# Designing an antibody Fv against a nitrite reductase subunit

The target was the small subunit of nitrite reductase (NAD(P)H) from Marinomonas.

Target sequence: MTTRWTVLCEQADLIEGAGIAAMLDGQQLALFYVPESEQKVFAISNWDPIGKANVLSRGLLANLKDQWSVASPLYKQHYELLSGQCLEEEGVQIPTWSVKLETGKVLVACE

Starting Fv, with heavy (HC) and light (LC) chains each numbered sequentially: VH: EVQLQQSGAELVRPGALVKLSCKASGFTLSSVFIHWVKQRPEQGLEWIGWINPKTGKTIYDPRFRGKASITADTSSNTAYLQLSSLTSEDAAVYYCATNASESIPGFGYWGQGTTLTVSA VL: DIQMTQSPSSLFASLGGKVTITCKASQDRGHYLAWFQHKPGKGPRLLIHYASDLAPGIPSRFSGSGSGRDYSFSISNLEPEDIATYYCLQNTSRRTFGGGTKLEIK

Here is the predicted structure of the unmutated complex.
């Protein structure tokens, strides 16, 4: 199956070192812009399954063991931005999306 | 034209130290990450680590900690790989690699490789 | 630590034929996977990035697919120049190459 890249937003909509919320096909995403990383942009579900709220875009970014993560603003558990894996609770993993920057746009991989 | 030009072949003695270079042209080193890769015929390609030349931050594969030291000099637009306490296991071809563009992170451009031979 | 399991380790194929090589990641890597061609005496050549996107100048007979943990790479209409070793690479923070696949054409 060939990957279909869809424009999600402009790069200018992103906030350095922080998250923003976005909508994709009825799903609420948290987008993070980390210019100091090689990946630059990350997309995860905005839904925190432990806190039971769409809050992850408001979380604090951290680099733990050379992996970028976000700490939930509610209960402080960390989700790795690339895998969605909760660092504190092994059975908890949130959805993630592959994203890239191209020509001033944020593109997301869709099926 | 974007290029990574690596230093020439090295012949060194066991226990010695060597410093390999990777000079960038056609782009500014501080705008990319530089990766180093080891290639042995029977072992394939092994990622050594990267440097962010803008910040000096480095990350290494655990197998190369204590063996490899990656540095960069943004004023000469050159990255370096230093290998210490050389053994026969270090004899290999070493490549540097970097981004091709904003949409092709890492490994879009490769140097030509530097052959390292370790002899008694 | 991300492990990449590449199969097969070697292949024989016919000119004009098609081959498929696979990589399995130990953890979900999304679309952050690349495929490389490596010939003796030359640096590796990027063929595919983001799992399925052709690198600039790469012919469309090269293709890639997959996401998550399972990835495939194919070469159709095989030509003599395709004799090489092929590698996958999980292309995230710490990089991990697959073990490689040596392709021979008869």
């Amino acid at each position: 199956m060939t990957t279909r890249w869809t424009v999600l937003c402009e790069q200018a909509d992103l906030i350095e070192g922080a998250g923003i919320a976005a909508m994709l096909d009825g799903q609420q995403l948290a987008l993070f812009y980390v210019p100091e990383s090689e990946q630059k942009v990350f997309a995860i579900s905005n839904w925190d399954p432990i806190g039971k709220a769409n809050v992850l875009s408001r979380g604090l970014l951290a680099n733990l063991k050379d992996q970028w993560s976000v700490a939930s603003p509610l209960y402080k558990q960390h989700y790795e931005l690339l895998s969605g894996q909760c660092l504190e609770e092994e059975g908890v993993q949130i959805p993630t999306w592959s994203v890239k920057l191209e020509t001033g746009k944020v593109l997301v991989a869709c099926e | 034209e974007v290029q990574l030009q690596q230093s020439g072949a090295e012949l060194v003695r066991p226990g010695a130290l060597v410093k390999l270079s990777c000079k960038a042209s056609g782009f500014t080193l501080s705008s990319v990450f530089i990766h180093w890769v080891k290639q042995r015929p029977e072992q394939g390609l092994e990622w050594i680590g990267w440097i962010n030349p803008k910040t000096g931050k480095t990350i290494y594969d655990p197998r190369f900690r204590g063996k490899a030291s990656i540095t960069a000099d943004t004023s000469s637009n050159t990255a370096y790989l230093q290998l210490s306490s050389l053994t026969s296991e270090d004899a290999a071809v070493y490549y540097c690699a970097t981004n091709a563009s904003e949409s092709i992170p890492g490994f879009g451009y490769w140097g030509q490789g530097t052959t390292l031979t370790v002899s008694a | 630590d991300i492990q990449m399991t590449q199969s097969p380790s070697s292949l024989f194929a016919s000119l004009g034929g098609k081959v498929t090589i696979t990589c399995k990641a130990s953890q979900d890597r999304g679309h952050y996977l690349a495929w490389f061609q490596h010939k003796p005496g030359k640096g590796p050549r990027l063929l595919i990035h983001y799992a399925s996107d052709l690198a600039p100048g790469i012919p469309s007979r090269f293709s890639g697919s997959g996401s998550g943990r399972d990835y495939s790479f194919s070469i159709s209409n095989l030509e003599p120049e395709d004799i090489a070793t092929y590698y996958c690479l999980q292309n995230t923070s710490r990089r991990t190459f697959g073990g490689g696949t040596k392709l021979e054409i008869k």

All structures and substitution effects described here were predicted by computation, not measured.

## Step 1: LC H31Q + Y32I

Under LC H31Q + Y32I, predicted binding was far worse, so the starting design remained the template. In CDR-L1, H31 had rested against target T3, S98 and A109, hydrogen-bonding to S98, while Y32 had contacted target Q39, L82 and S98 and bonded to the V99 backbone. The variant could not be placed reliably, perhaps because both rings were gone.

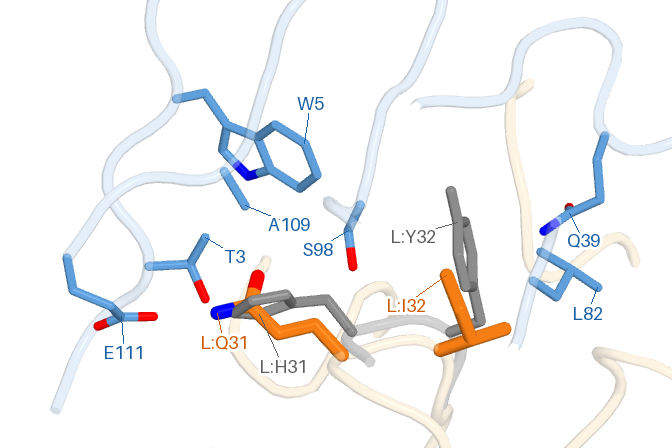
LC H31Q + Y32I overlaid on the earlier pose near target T3, Q39 and S98, with old side chains gray, new ones orange and target residues blue. Here and below, any dashes link polar atoms that lie close in one sampled model; some don't hold up in repeat predictions, and the text doesn't count them.

## Step 2: HC P105L + LC R94Y

Modelled binding after HC P105L + LC R94Y was much weaker than the template's. In CDR-H3, leucine only grazed target E38, as proline had. In CDR-L3, tyrosine replaced arginine's salt bridge to target D66 with a hydrogen bond, so lost charge pairing may have contributed.

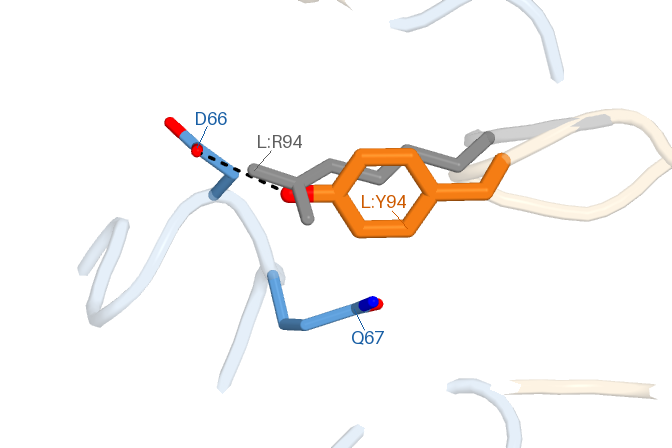
LC R94Y beside target D66 and Q67.

## Step 3: HC P105F + LC R29L

The HC P105F + LC R29L variant was dropped, with far poorer predicted binding. HC P105 had only brushed target E38, and LC R29 in CDR-L1 had lacked a stable partner. No dependable pose emerged, and the old contacts did not explain the loss.

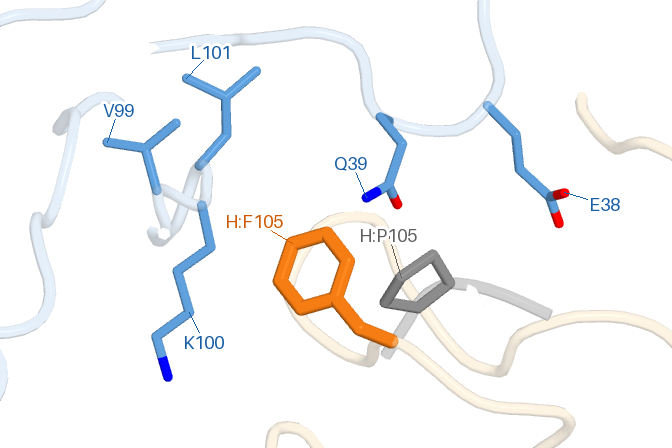
HC P105F overlaid on the earlier pose near target E38, Q39 and K100.

## Step 4: HC S31D + E102D

The predicted affinity of HC S31D + E102D came out ahead, and this variant became the template. Neither serine nor aspartate at HC 31, in CDR-H1, held a lasting contact. In CDR-H3, glutamate had skimmed target L101 through G104, whereas aspartate settled against L101; LC H31 also gained contact with target W5. The shorter acid may have fitted better, but neither substitution was tested alone.

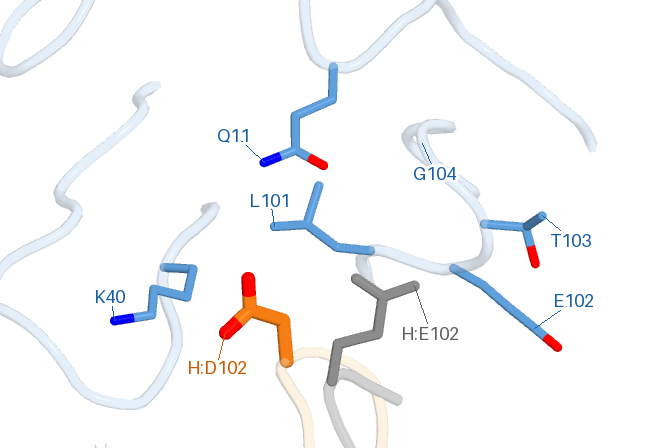
HC E102D beside target K40 and L101 through G104.

## Step 5: HC S103Y + LC S93T

Under HC S103Y + LC S93T, computed binding fell sharply. HC S103 in CDR-H3 had lain against target E102, while LC S93 in CDR-L3 had lightly touched target D66 and Q67. Tyrosine may have been too bulky, though the variant's placement was too uncertain to tell.

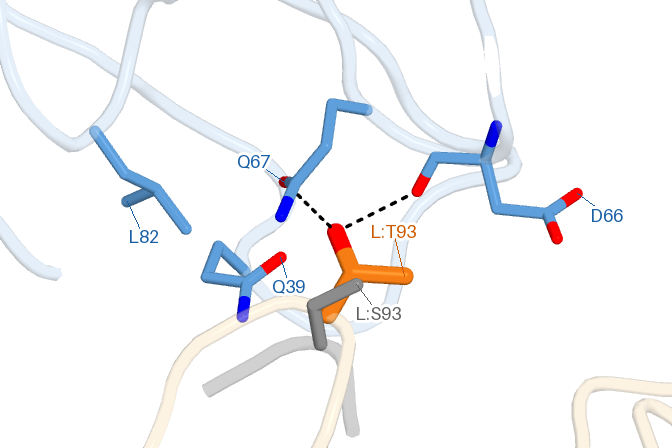
LC S93T near target D66, Q67 and L82.

## Step 6: HC P105M + LC Y50L

Binding after HC P105M + LC Y50L was predicted to be far below the template's, with no trustworthy pose. HC P105 had scarcely reached target E38, but LC Y50 in CDR-L2 had leaned on target W5 and K100. Leucine plausibly matched that surface less well than a flat ring.

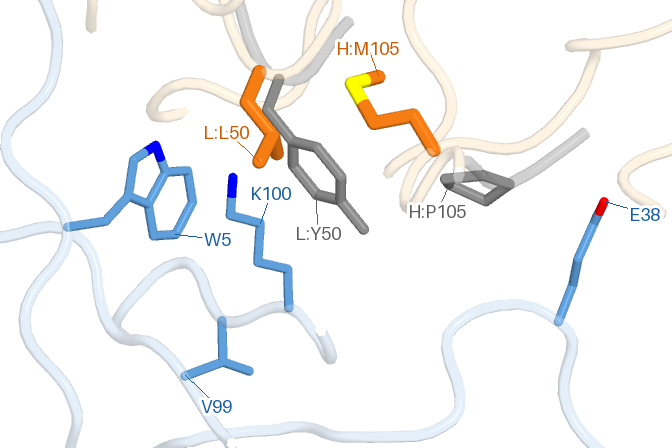
HC P105M + LC Y50L overlaid on the earlier pose near target W5, E38 and K100.

## Step 7: LC H31V + Y32N

The LC H31V + Y32N variant was discarded as a much weaker predicted binder. The rings' broad contacts gave way to valine grazing target S98 and asparagine bonding to the target L82 backbone. The pose shifted, separating LC Y50 from target K100. New contacts, including a salt bridge from LC R29 to target E80, apparently could not compensate.

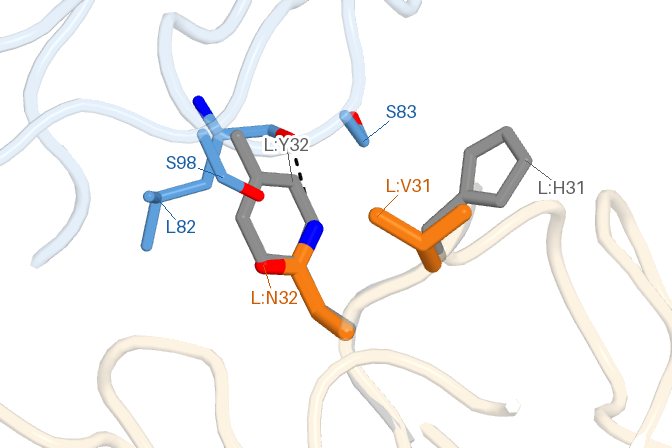
LC H31V + Y32N near target L82, S83 and S98, with the old binder overlaid on the new pose.

## Step 8: HC I59E + LC D53T

The computed affinity of HC I59E + LC D53T came out far behind the template's. HC I59 in CDR-H2 had rested on target D66; LC D53 in CDR-L2 had hydrogen-bonded to target W5 and paired with K100. The Fv adopted a different pose in which neither replacement held a contact. Repulsion from target D66 and the lost salt bridge were both plausible causes.

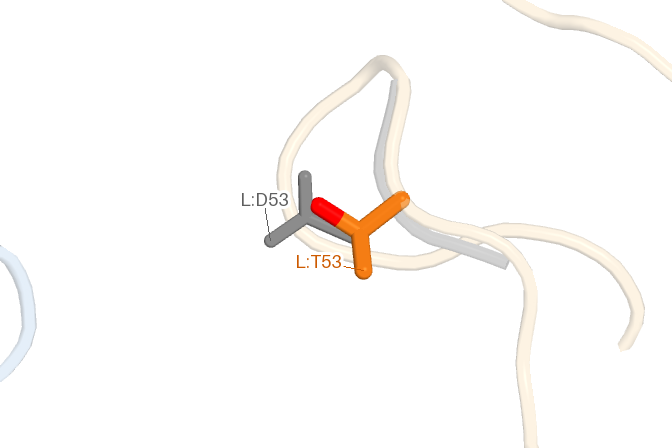
LC D53T, with the old binder overlaid on the new pose and no target residue close enough to draw.

## Step 9: LC Y50F + D53E

Under LC Y50F + D53E, expected binding was far worse. Phenylalanine still lay against target W5 and K100, and glutamate kept the hydrogen bond and salt bridge to them. Elsewhere, HC S103, HC G106 and LC H31 lost contacts with target E102, E38 and T3, respectively. The preserved local contacts offered no explanation for so large a decline.

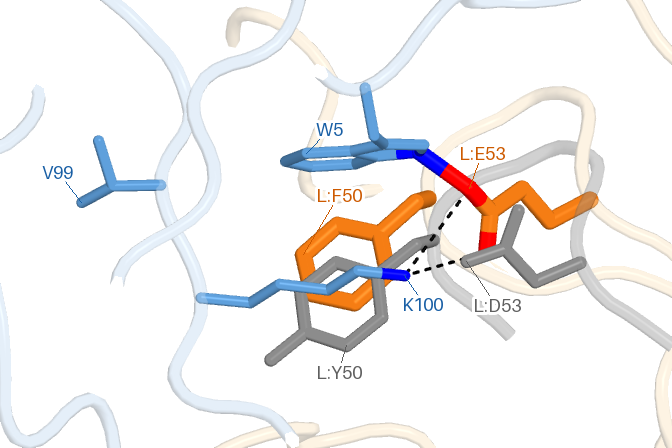
LC Y50F + D53E beside target W5, V99 and K100.

## Step 10: HC H35N + LC Y50R

Predicted binding after HC H35N + LC Y50R was much poorer than the template's, and the pose was unresolved. HC H35 in CDR-H1 had hydrogen-bonded to target E38, which asparagine might not reach. Arginine would also put positive charge where tyrosine had met target W5 and the positive K100.

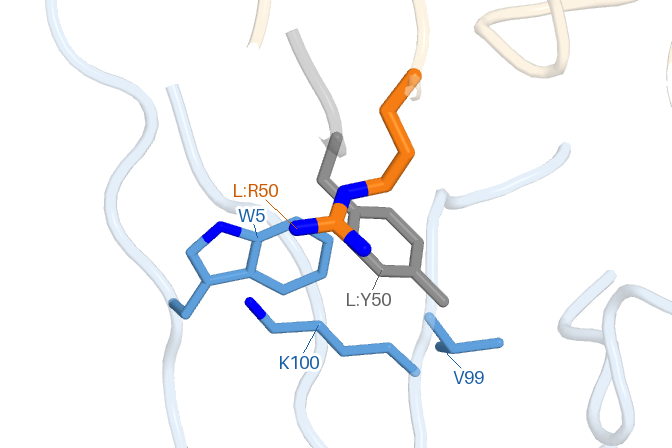
LC Y50R near target W5, V99 and K100.

## Step 11: HC F33N + LC H31N

The HC F33N + LC H31N variant was set aside, its modelled binding greatly reduced. HC F33 in CDR-H1 had covered target S37 and E38, and LC H31 the patch around target S98. No reliable complex emerged; small polar amides probably supplied too little packing surface.

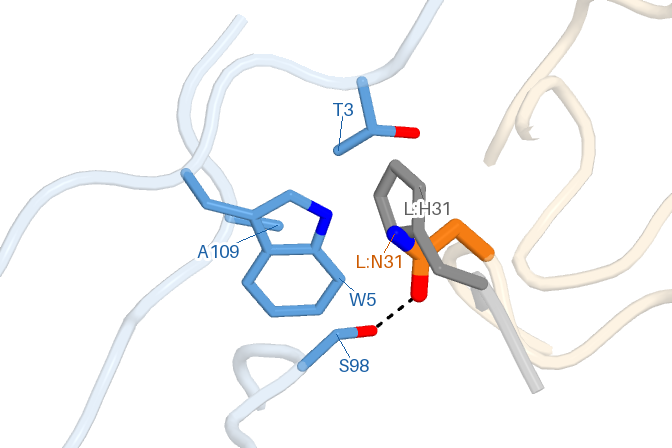
LC H31N near target T3, W5, S98 and A109.

## Step 12: HC D102R + LC Y32R

The expected affinity of HC D102R + LC Y32R trailed the template's by a wide margin. HC D102 had contacted target L101, and LC Y32 target Q39, S98 and V99. Long, positive side chains may have suited one or both sites poorly, but their contacts could not be established.

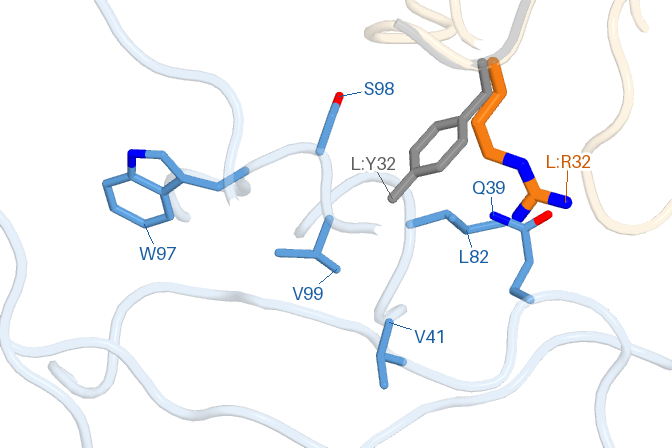
LC Y32R overlaid on the earlier pose near target Q39, S98 and V99.

## Step 13: LC H31F + S52G

Under LC H31F + S52G, predicted binding improved, and both substitutions entered the template. Phenylalanine gave up histidine's contact with target W5 and side-chain bond to S98, but kept the backbone bond and extended its packing to target C110 and E111.

In CDR-L2, serine had touched target T2 and hydrogen-bonded to T3. Glycine bonded to T3 through its backbone, and LC Y50 and D53 gained bonds to that residue too. A larger ring, a closer-fitting loop or both may have helped. HC S103 and G106 lost the same contacts as in step 9, suggesting those were dispensable.

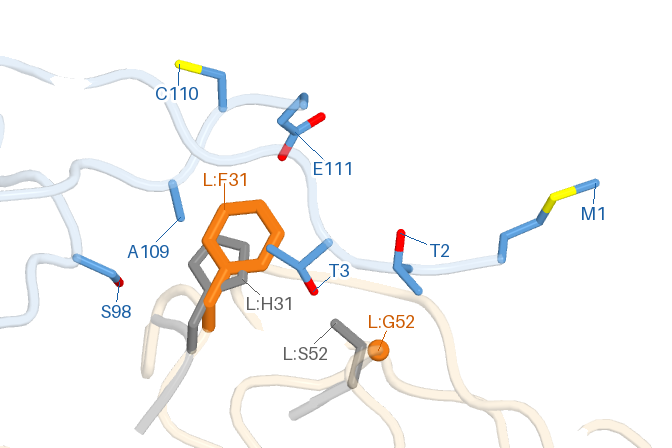
LC H31F + S52G beside target T3, S98 and A109 through E111.

## Step 14: LC F31T + G52Y

Computed binding after LC F31T + G52Y was far weaker than the new template's. Threonine hydrogen-bonded to target S98 without the ring's packing, and tyrosine met target M1 in place of glycine's bond to T3. LC Y32 also lost its bonds to target Q39 and V99, suggesting the disturbance had spread.

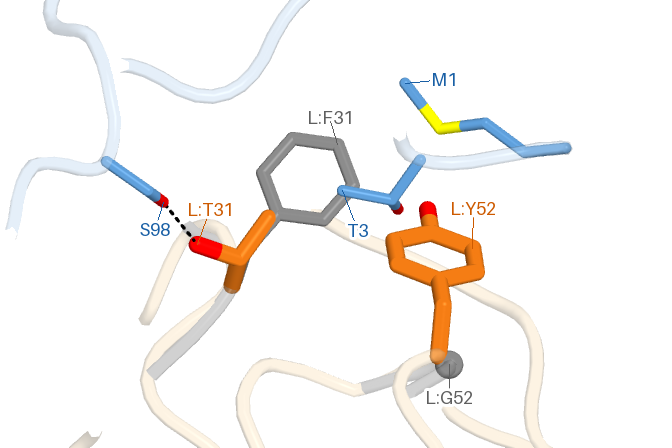
LC F31T + G52Y near target M1, T3 and S98, with the old binder overlaid on the new pose.

## Step 15: LC Y32S + S93D

The LC Y32S + S93D variant was rejected, with much worse predicted binding. Serine at LC 32 merely brushed target S98, lacking tyrosine's bonds to Q39 and V99, while LC 93 remained marginal. LC F31 and G52 also lost contacts with target S98 and T3, respectively, so the tyrosine may have helped seat both loops.

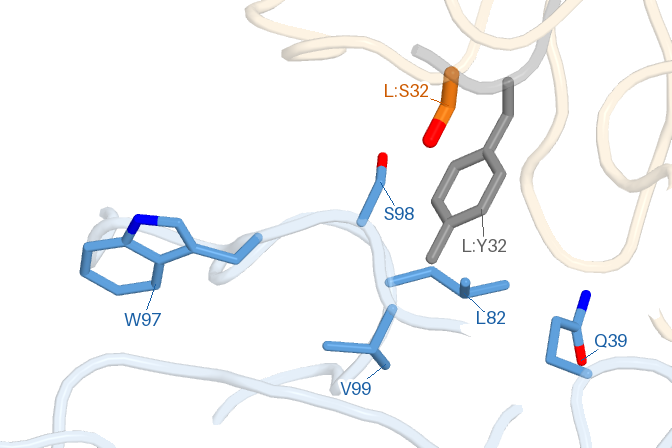
LC Y32S beside target Q39, S98 and V99.

## Step 16: HC S103E + LC G30W

The modelled affinity of HC S103E + LC G30W fell far short of the template's, without a credible pose. HC S103 had contacted target K40 and bonded to the L101 backbone; LC G30 in CDR-L1 had skimmed target S98. Either larger side chain might have crowded its site.

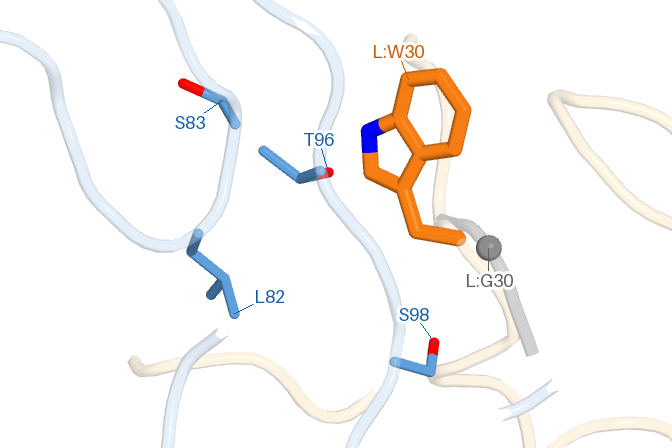
LC G30W near target L82, T96 and S98.

## Step 17: HC P105H + LC G52T

Under HC P105H + LC G52T, predicted binding dropped steeply, and the pose was uncertain. HC P105 had lacked a steady partner, whereas the LC G52 backbone had bonded to target T3. Branched threonine may have obstructed that close approach.

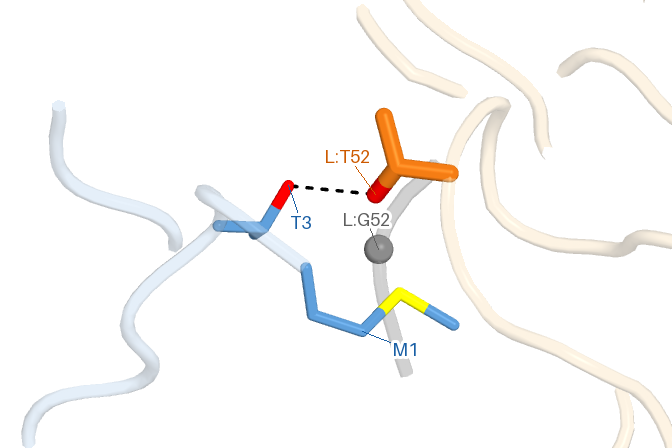
LC G52T near target M1 and T3.

## Step 18: HC K57N + P105R

Binding after HC K57N + P105R was predicted to exceed the template's, and both were kept. Asparagine in CDR-H2 gave up lysine's salt bridge to target D66. Arginine, where proline had held no contact, formed a salt bridge with target E38 and lay against Q39. HC S103 regained target E102, and LC Y32 regained target L82. Arginine's reach and charge plausibly outweighed the lost bridge, although its effect was not isolated.

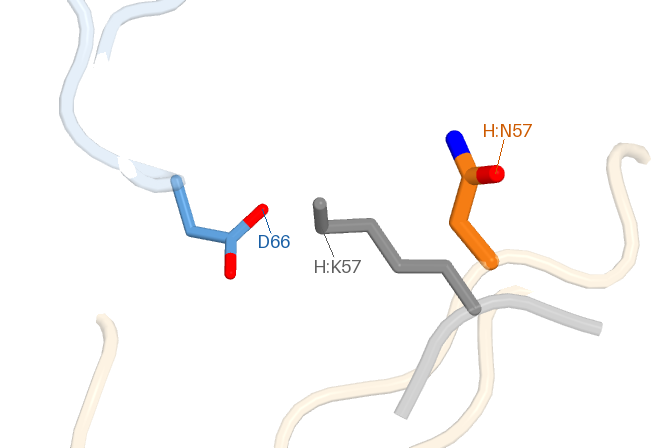
HC K57N beside target D66.

## The resulting design

The best design combined HC S31D + K57N + E102D + P105R with LC H31F + S52G and was predicted to bind far better than the start, with a confidently modelled interface.

Final sequences: VH: EVQLQQSGAELVRPGALVKLSCKASGFTLSDVFIHWVKQRPEQGLEWIGWINPKTGNTIYDPRFRGKASITADTSSNTAYLQLSSLTSEDAAVYYCATNASDSIRGFGYWGQGTTLTVSA VL: DIQMTQSPSSLFASLGGKVTITCKASQDRGFYLAWFQHKPGKGPRLLIHYAGDLAPGIPSRFSGSGSGRDYSFSISNLEPEDIATYYCLQNTSRRTFGGGTKLEIK

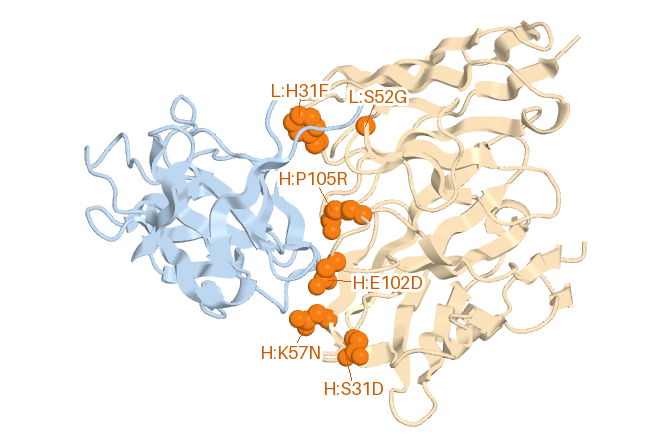
The final complex, with the target pale blue, the binder pale orange and side chains that differ from the start as orange spheres.

## What this target wanted

Because substitutions came in pairs, individual preferences remained inferences. On the light chain, the predictions favored aromatic rings: F31 against target T3, S98 and A109, Y32 bonding to target Q39 and V99, and Y50 against target W5 and K100. They also favored tiny LC G52 beside target T3 and the short acid LC D53 pairing with target K100.

Around target E38, they favored positive charge from HC R105 and LC R95, with aromatic packing from HC F33 and W50. Acidic HC D102 suited target K40, and small HC S103 suited target L101 and E102.

The predictions argued against non-aromatic residues at LC 31, 32 or 50 and against added bulk at LC 52 or HC 103. Even conservative replacement of LC Y50 and D53 together was a change to avoid.